Nanobody mutations at the surface of Brockia lithotrophica acylphosphatase

The nanobody covered a patch of Brockia lithotrophica acylphosphatase made up of a glycine-rich loop, the start of the helix after it, a strand leading into a proline-containing turn, and the C-terminal tail. All effects reported here came from structure prediction, with neither structures nor outcomes measured, and real binding may differ.

Target sequence: MKRLFLRIVGRVQGVGYRAFVLREATRRGITGWVRNEPDGSVTAEVQGDDRSLSDLLLALKEGPPAARVDDLVIEERPVIPEEKSFRIAYR

Starting nanobody sequence: QVQLVESGGGLVQAGGSLRLSCAASGFTYPIEYMRWYRQAPGKEREWVAAIDWAGDETYYADSVKGRFTISRDNAKNTVYLQMNSLKPEDTAVYYCNVDVEISYGGDANYWGQGTQVTVSA

In silico complex, binder last:
Amino acid sequence: MKRLFLRIVGRVQGVGYRAFVLREATRRGITGWVRNEPDGSVTAEVQGDDRSLSDLLLALKEGPPAARVDDLVIEERPVIPEEKSFRIAYR
Amino acid sequence: QVQLVESGGGLVQAGGSLRLSCAASGFTYPIEYMRWYRQAPGKEREWVAAIDWAGDETYYADSVKGRFTISRDNAKNTVYLQMNSLKPEDTAVYYCNVDVEISYGGDANYWGQGTQVTVSA
Repeated sequence: MKRLFLRIVGRVQGVGYRAFVLREATRRGITGWVRNEPDGSVTAEVQGDDRSLSDLLLALKEGPPAARVDDLVIEERPVIPEEKSFRIAYR
Repeated sequence: QVQLVESGGGLVQAGGSLRLSCAASGFTYPIEYMRWYRQAPGKEREWVAAIDWAGDETYYADSVKGRFTISRDNAKNTVYLQMNSLKPEDTAVYYCNVDVEISYGGDANYWGQGTQVTVSA
């Protein structure tokens, strides 16, 4: 069980990126959140087992068809016990 | 049909001021952010400022903090960029950008045609 903070840079807003992250995370049993930032980037926190997180990161580097992912910065975060869902966050 | 109309660009001497406007119309979805970007010749488009439509929070790139102010008129779906203490490096085409929420986690982005700002030494 591991938790990651992600900063995703590129053409990642206006292209359905957050809905894509929600779908891919939920399908893999990953919990956390994803948010649009004022500067056009997307940030997220994702928590799950190592294999599920690795698979998610591969999907997020690709993104949905309209996206162009230029960079994906990863930082570790403390695990949040008993987190049960993935959600879209606002501010 | 969505329209974004920028105005207020022009030629100004270094140290001067300009005020840009962006009038947004034709939106049927809630606006999440209204933003200004700029693109100088031979450079990539860069983010300048944003305003959170719901909360009136404002955000700025480091290069313009303290000199530029973004604001809005809620009644008209209009955003402004007050540019003070202009420098030659602020010379660019300035673009209005609107992000709207179309579904849970789904968004759409719209761009204006741009307005030229030229700052002479």

Residues are numbered sequentially along each chain, without an antibody numbering scheme. In the starting model, binder Y33, R35, W47, A50 and Y59 gathered around the target's P38 turn, and binder D52 formed a salt bridge with target R91. CDR3 ran across the rest of the patch. Its E101 met target R18 and Y90, Y104 lay against L22 and I88, G105 bonded to the backbone of A19, and D107 reached N36 and the G14 to G16 loop. Each step introduced one binder mutation into the parent sequence, meaning the best design up to that point, and was compared with it.

In step 1, E57Y left predicted binding about the same. The CDR2 glutamate had only grazed target R91, and the tyrosine found no lasting contact, which suggested that this position contributed little. The salt bridge from binder E101 to target R18 also disappeared, at no evident overall cost. The parent sequence stayed as it was.

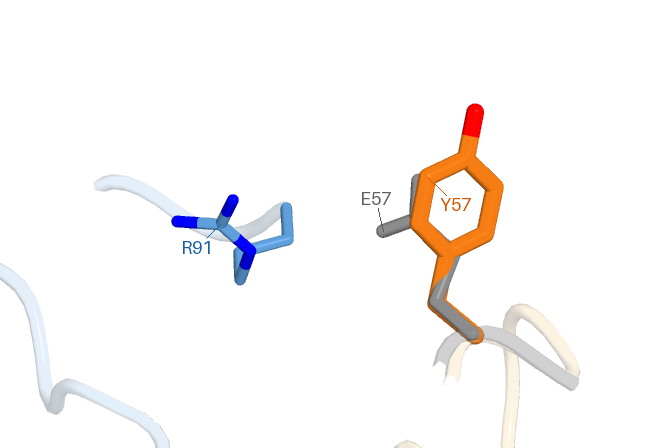
E57Y is shown near target R91, with the old side chain in gray, the new one in orange and target residues in blue. Only one of the repeated predictions is pictured each time, with dashes for its possible hydrogen bonds; the text goes by what most predictions agree on, which may be fewer bonds.

Step 2, G106L, was predicted to boost binding. This CDR3 glycine had sat just within reach of target R18 and A19, whereas leucine rested against A19, giving a small nonpolar helix residue a hydrophobic partner. Neighboring contacts shifted too. Binder Y104 gained contact with target Y90, the G105 backbone hydrogen-bonded to Y90, and D107 formed a salt bridge with R18. Meanwhile binder D99 lost its hydrogen bond to target N36, and D107 gave up its close fit against G14 and its bond to the V15 backbone. The benefit may have come from the new packing, a better-seated loop or both. G106L entered the parent sequence.

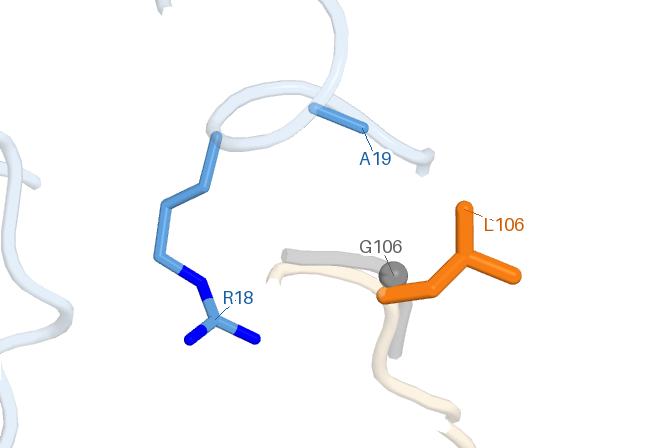
G106L is shown with target R18 and A19.

With G105S in step 3, the modelled interaction got much weaker. Serine kept the backbone hydrogen bond to target A19 and added contact with A19 and I88, but the backbone bond to Y90 was gone. Glycine fits tight spaces and adopts backbone angles that other residues find costly, so even a small side chain may have crowded or strained this part of CDR3. Glycine was retained.

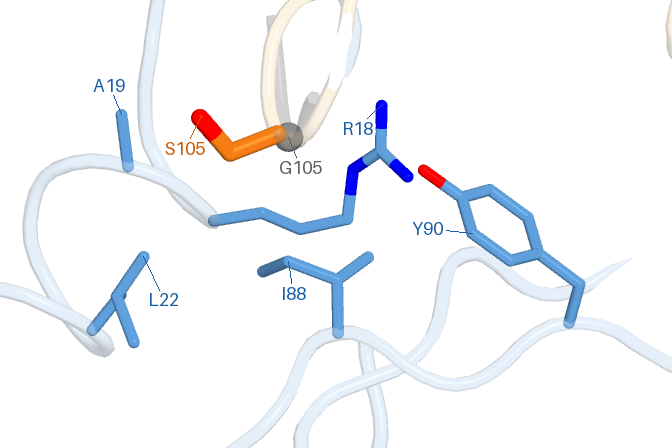
G105S is shown among target R18, A19, L22, I88 and Y90.

The D107E variant of step 4 was expected to be a far weaker binder. The CDR3 aspartate had hydrogen-bonded to target N36 and the G14 backbone while pairing with R18. Glutamate preserved all of this and also lay against Q13 and G14, so the contacts did not explain the drop. Possibly its extra methylene could be accommodated only with strain. The mutation was discarded.

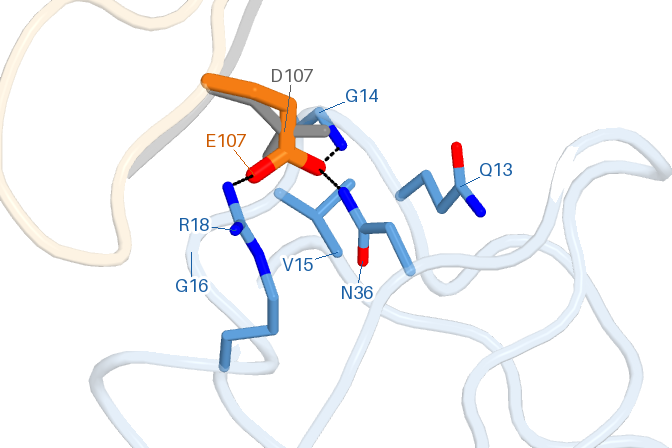
D107E is shown with the target's Q13 to G16 loop, R18 and N36.

Step 5 brought Y104D, which made little difference to predicted binding. The CDR3 tyrosine had nestled against target L22, I88 and Y90 and hydrogen-bonded to the I88 backbone. Aspartate replaced all that with a hydrogen bond to Y90. Although the ring suited this largely hydrophobic patch, it was apparently dispensable, or the new bond made up for it. With no gain, the parent sequence kept Y104.

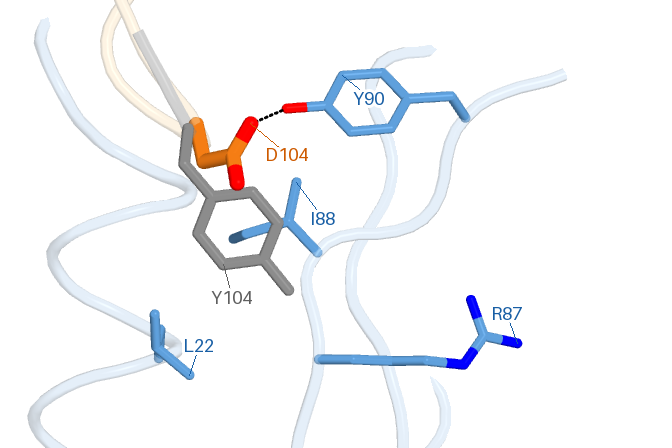
Y104D is shown beside target L22, R87, I88 and Y90.

D107S, in step 6, was predicted to diminish binding sharply. Serine still hydrogen-bonded to target N36 and the G14 backbone, but its neutral hydroxyl could not form the salt bridge with R18. Together with the glutamate result, this suggested that the site needed both a negative charge and a side chain of aspartate's length. The mutation was not kept.

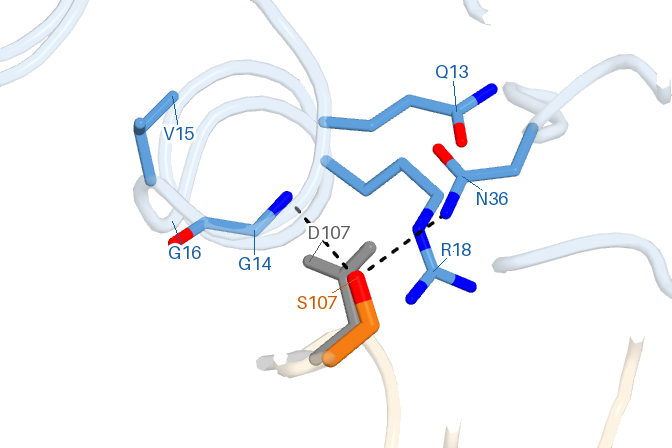
D107S is shown with target G14, R18, N36 and nearby loop residues.

Step 7, D52L, made the nanobody more likely to bind, by the model. The starting salt bridge between this CDR2 aspartate and target R91 had dwindled to a passing contact in the parent sequence. Leucine settled against R91, while binder Y59 lost a hydrogen bond to the same residue. Arginine has a long hydrocarbon stem and a flat head that nonpolar groups can lie along, and this probably served better than a poorly paired charge. D52L was carried forward with G106L.

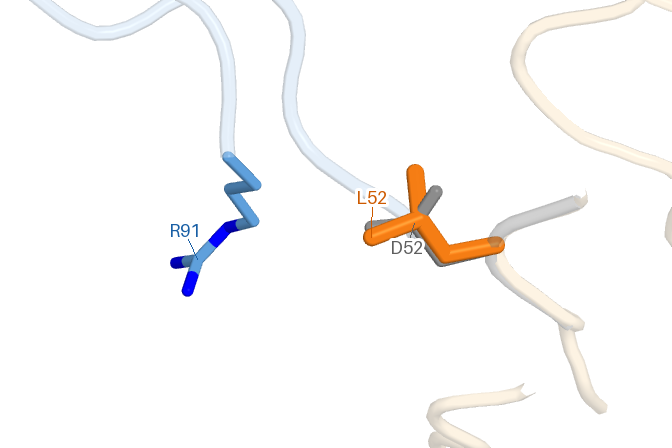
D52L is shown next to target R91.

The modelled interaction became far weaker with Y33K in step 8. The CDR1 tyrosine had covered target E37 and P38 and hydrogen-bonded to the N36 backbone, whereas lysine kept only the P38 contact. Binder R35 also lost its bond to the E37 backbone, and L52 came away from R91. A flexible, charged chain seemed a poor substitute for a rigid ring that both covered the turn and positioned a hydroxyl. Y33 stayed.

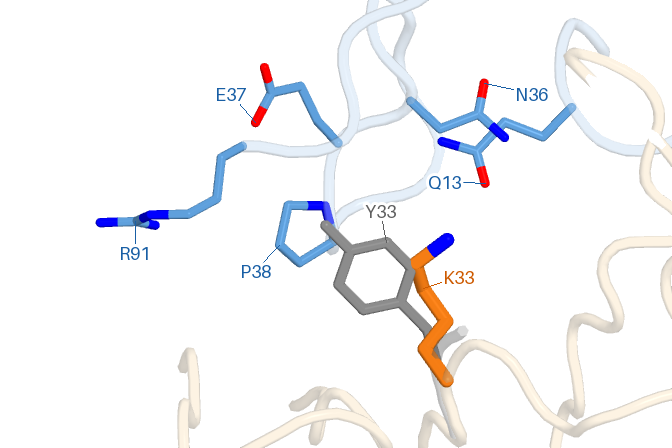
Y33K is shown with target Q13, N36, E37, P38 and R91.

Step 9 introduced D107T, and the result was expected to be a much weaker binder. Threonine held on to the target's G14 backbone but lost both the R18 salt bridge and the N36 hydrogen bond. Binder Y33 lost its bond to the N36 backbone as well. Like serine, threonine lacked the charge, and its branched shape may have fitted poorly here. The parent sequence was unchanged.

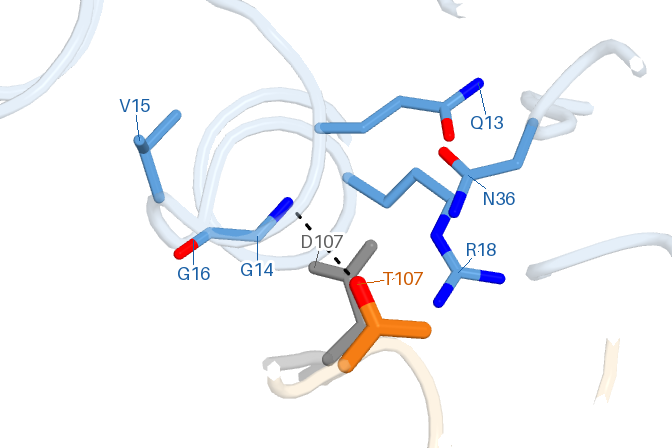
D107T is shown against the target's Q13 to G16 loop, R18 and N36.

In step 10, G105S was applied to the parent sequence that now carried L52, and it was predicted to diminish binding, though less severely than before. Serine again kept the backbone bond to target A19 and pressed against A19 and I88. This time the parent had no G105 bond to Y90 to lose, so that loss could not explain both results. Crowding or backbone strain remained the likelier cause, and glycine stayed.

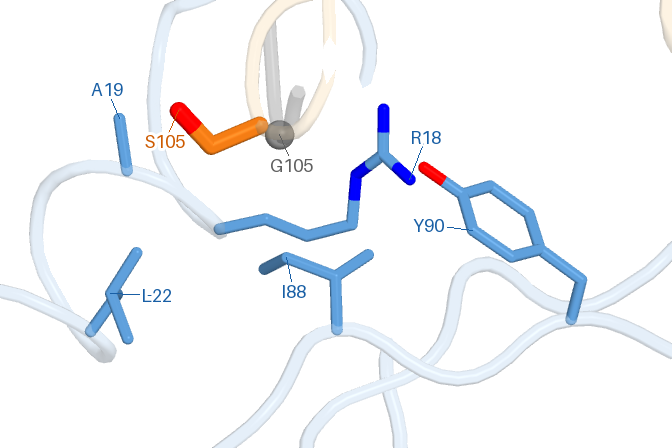
G105S is shown with target A19 and I88, along with R18, L22 and Y90.

After Y104I in step 11, the modelled interaction was about as strong as before. Isoleucine stayed against target I88 but gave up the contacts with L22 and Y90 and the hydrogen bond to the I88 backbone. Since an acidic and an aliphatic replacement had each been tolerated, the position appeared to matter less than its broad footprint implied. The mutation was not adopted.

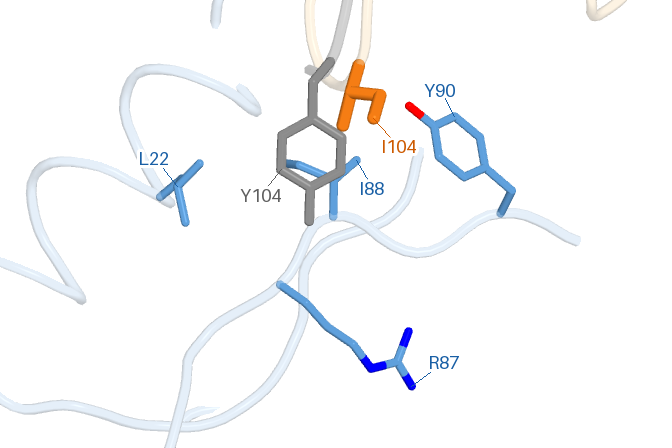
Y104I is shown near target L22, R87, I88 and Y90.

Step 12, Y59V, left the nanobody less likely to bind, by the model. Valine still touched target P38, as the CDR2 tyrosine had. Binder L52 gained contact with P38 and E57 formed a salt bridge with R91, while R35 lost its bond to the E37 backbone. Aromatic rings stack well against proline, and the smaller valine may have covered it less effectively despite the new contacts nearby. Y59 was retained.

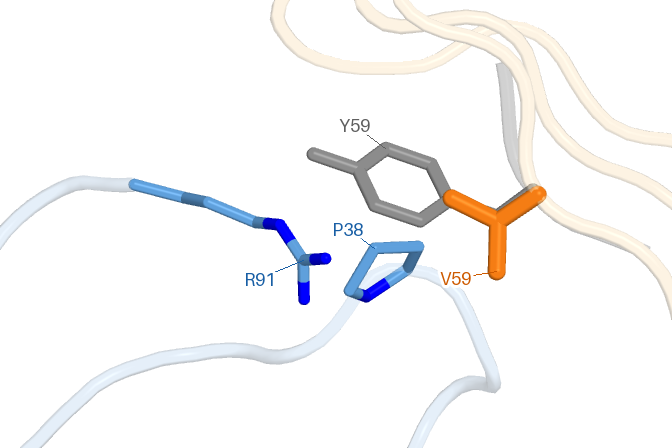
Y59V is shown with target P38 and R91.

Y33L, in step 13, was predicted to diminish binding greatly. Like lysine, leucine reached target P38 but lost the E37 contact and the hydrogen bond to the N36 backbone. Once more, binder R35 let go of the E37 backbone and L52 of R91. A neutral, hydrophobic replacement thus did the same kind of damage as a charged one, pointing to a need for tyrosine's shape and hydroxyl. The parent sequence kept its tyrosine.

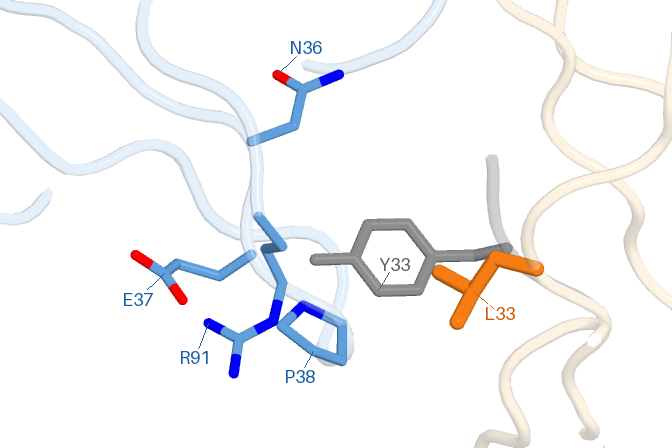
Y33L is shown beside target N36, E37, P38 and R91.

The D99N variant of step 14 was expected to be a stronger binder. Both aspartate and asparagine at this CDR3 position only brushed target Q13, G14 and N36, so direct contacts did not account for the gain. Binder N109 acquired a hydrogen bond to the Q13 backbone, and R35 lost its bond to the E37 backbone, which was evidently not essential. Removing a charge with no partner on the target may have made this region easier to bury. D99N joined the parent sequence.

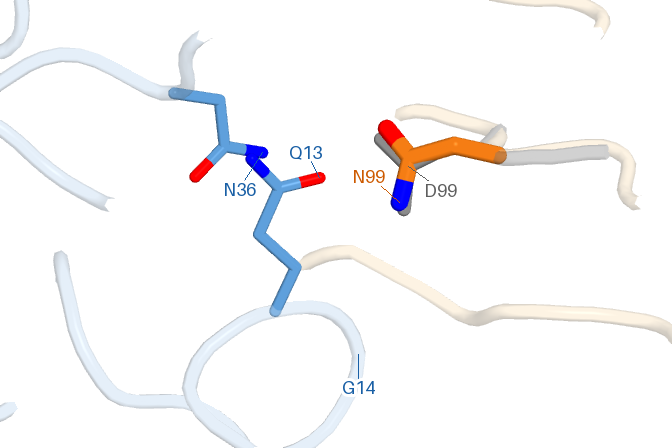
D99N is shown near target Q13, G14 and N36.

In step 15, D107Y made binding far less likely, by the model. The variant could not be placed reliably on the target, so its contacts were unknown. A bulky neutral ring was presumably unable to take over aspartate's place among target G14, R18 and N36. The mutation was dropped.

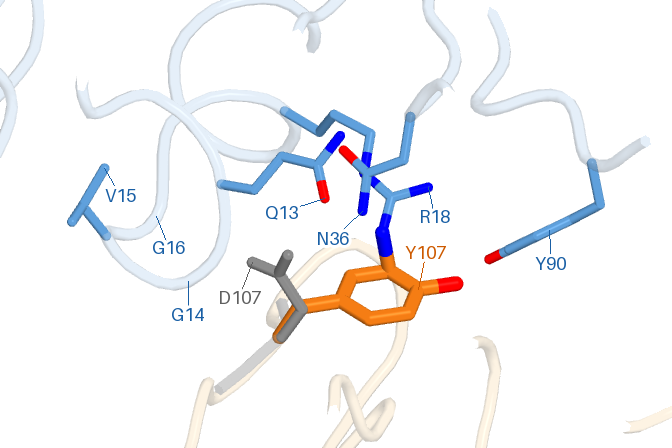
D107Y is shown with the target's Q13 to G16 loop, R18, N36 and Y90.

Step 16, D107H, also gave a much weaker modelled interaction, and again no dependable binding arrangement emerged. Histidine can form hydrogen bonds, but it is larger than aspartate and offers no negative charge to target R18, which probably left it mismatched in both size and chemistry. D107 remained.

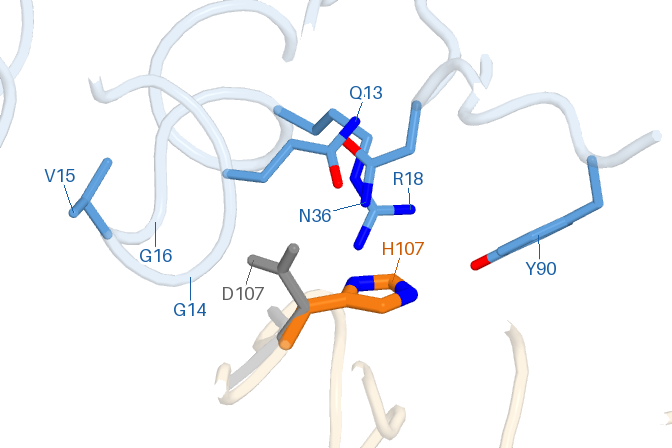
The D107H variant is laid onto the earlier design's pose, with the target's Q13 to G16 loop, R18, N36 and Y90.

Step 17 repeated D107S, now alongside N99, and it was predicted to diminish binding, although by less than in step 6. Serine again preserved the hydrogen bonds to target G14 and N36 while forfeiting the R18 salt bridge. The same loss in both backgrounds supported a role for the charge, and the mutation was set aside.

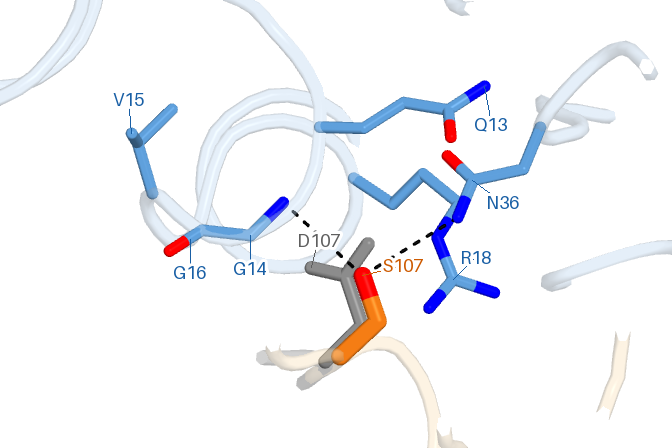
D107S is shown among target Q13, G14, V15, G16, R18 and N36.

The best design overall was the one from step 14, carrying D52L, D99N and G106L. It was expected to be a far stronger binder than the starting nanobody, and its interface was modelled with confidence. L106's contact with target A19 was not among its steady interactions, leaving open how much of that mutation's benefit was direct.

Final nanobody sequence: QVQLVESGGGLVQAGGSLRLSCAASGFTYPIEYMRWYRQAPGKEREWVAAILWAGDETYYADSVKGRFTISRDNAKNTVYLQMNSLKPEDTAVYYCNVNVEISYGLDANYWGQGTQVTVSA

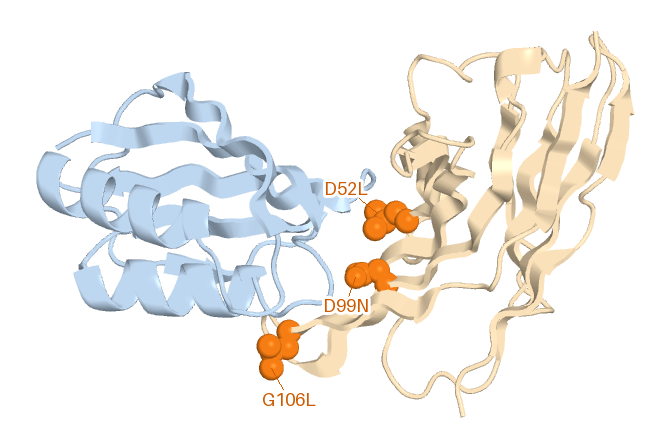
The whole final complex is shown with the target in pale blue, the binder in pale orange and the side chains that differ from the start as orange spheres.

For this target, the predictions favored a short acidic side chain at binder position 107, where aspartate linked target G14, R18 and N36. They favored tyrosines at binder 33 and 59 around the target's P38 turn, and glycine at 105, where the binder backbone met target A19. Leucine was preferred at binder 52, against target R91, and at 106, near the helix, while a neutral amide did better than an acid at 99. Binder R35, W47, A50 and E101 also held interface contacts but were never varied, and positions 57 and 104 tolerated the replacements tried. The changes to avoid, by the model, were lengthening, enlarging or neutralizing D107, adding a side chain at G105, and exchanging Y33 or Y59 for a nonaromatic residue, even when the replacement appeared to keep contacts or add new ones.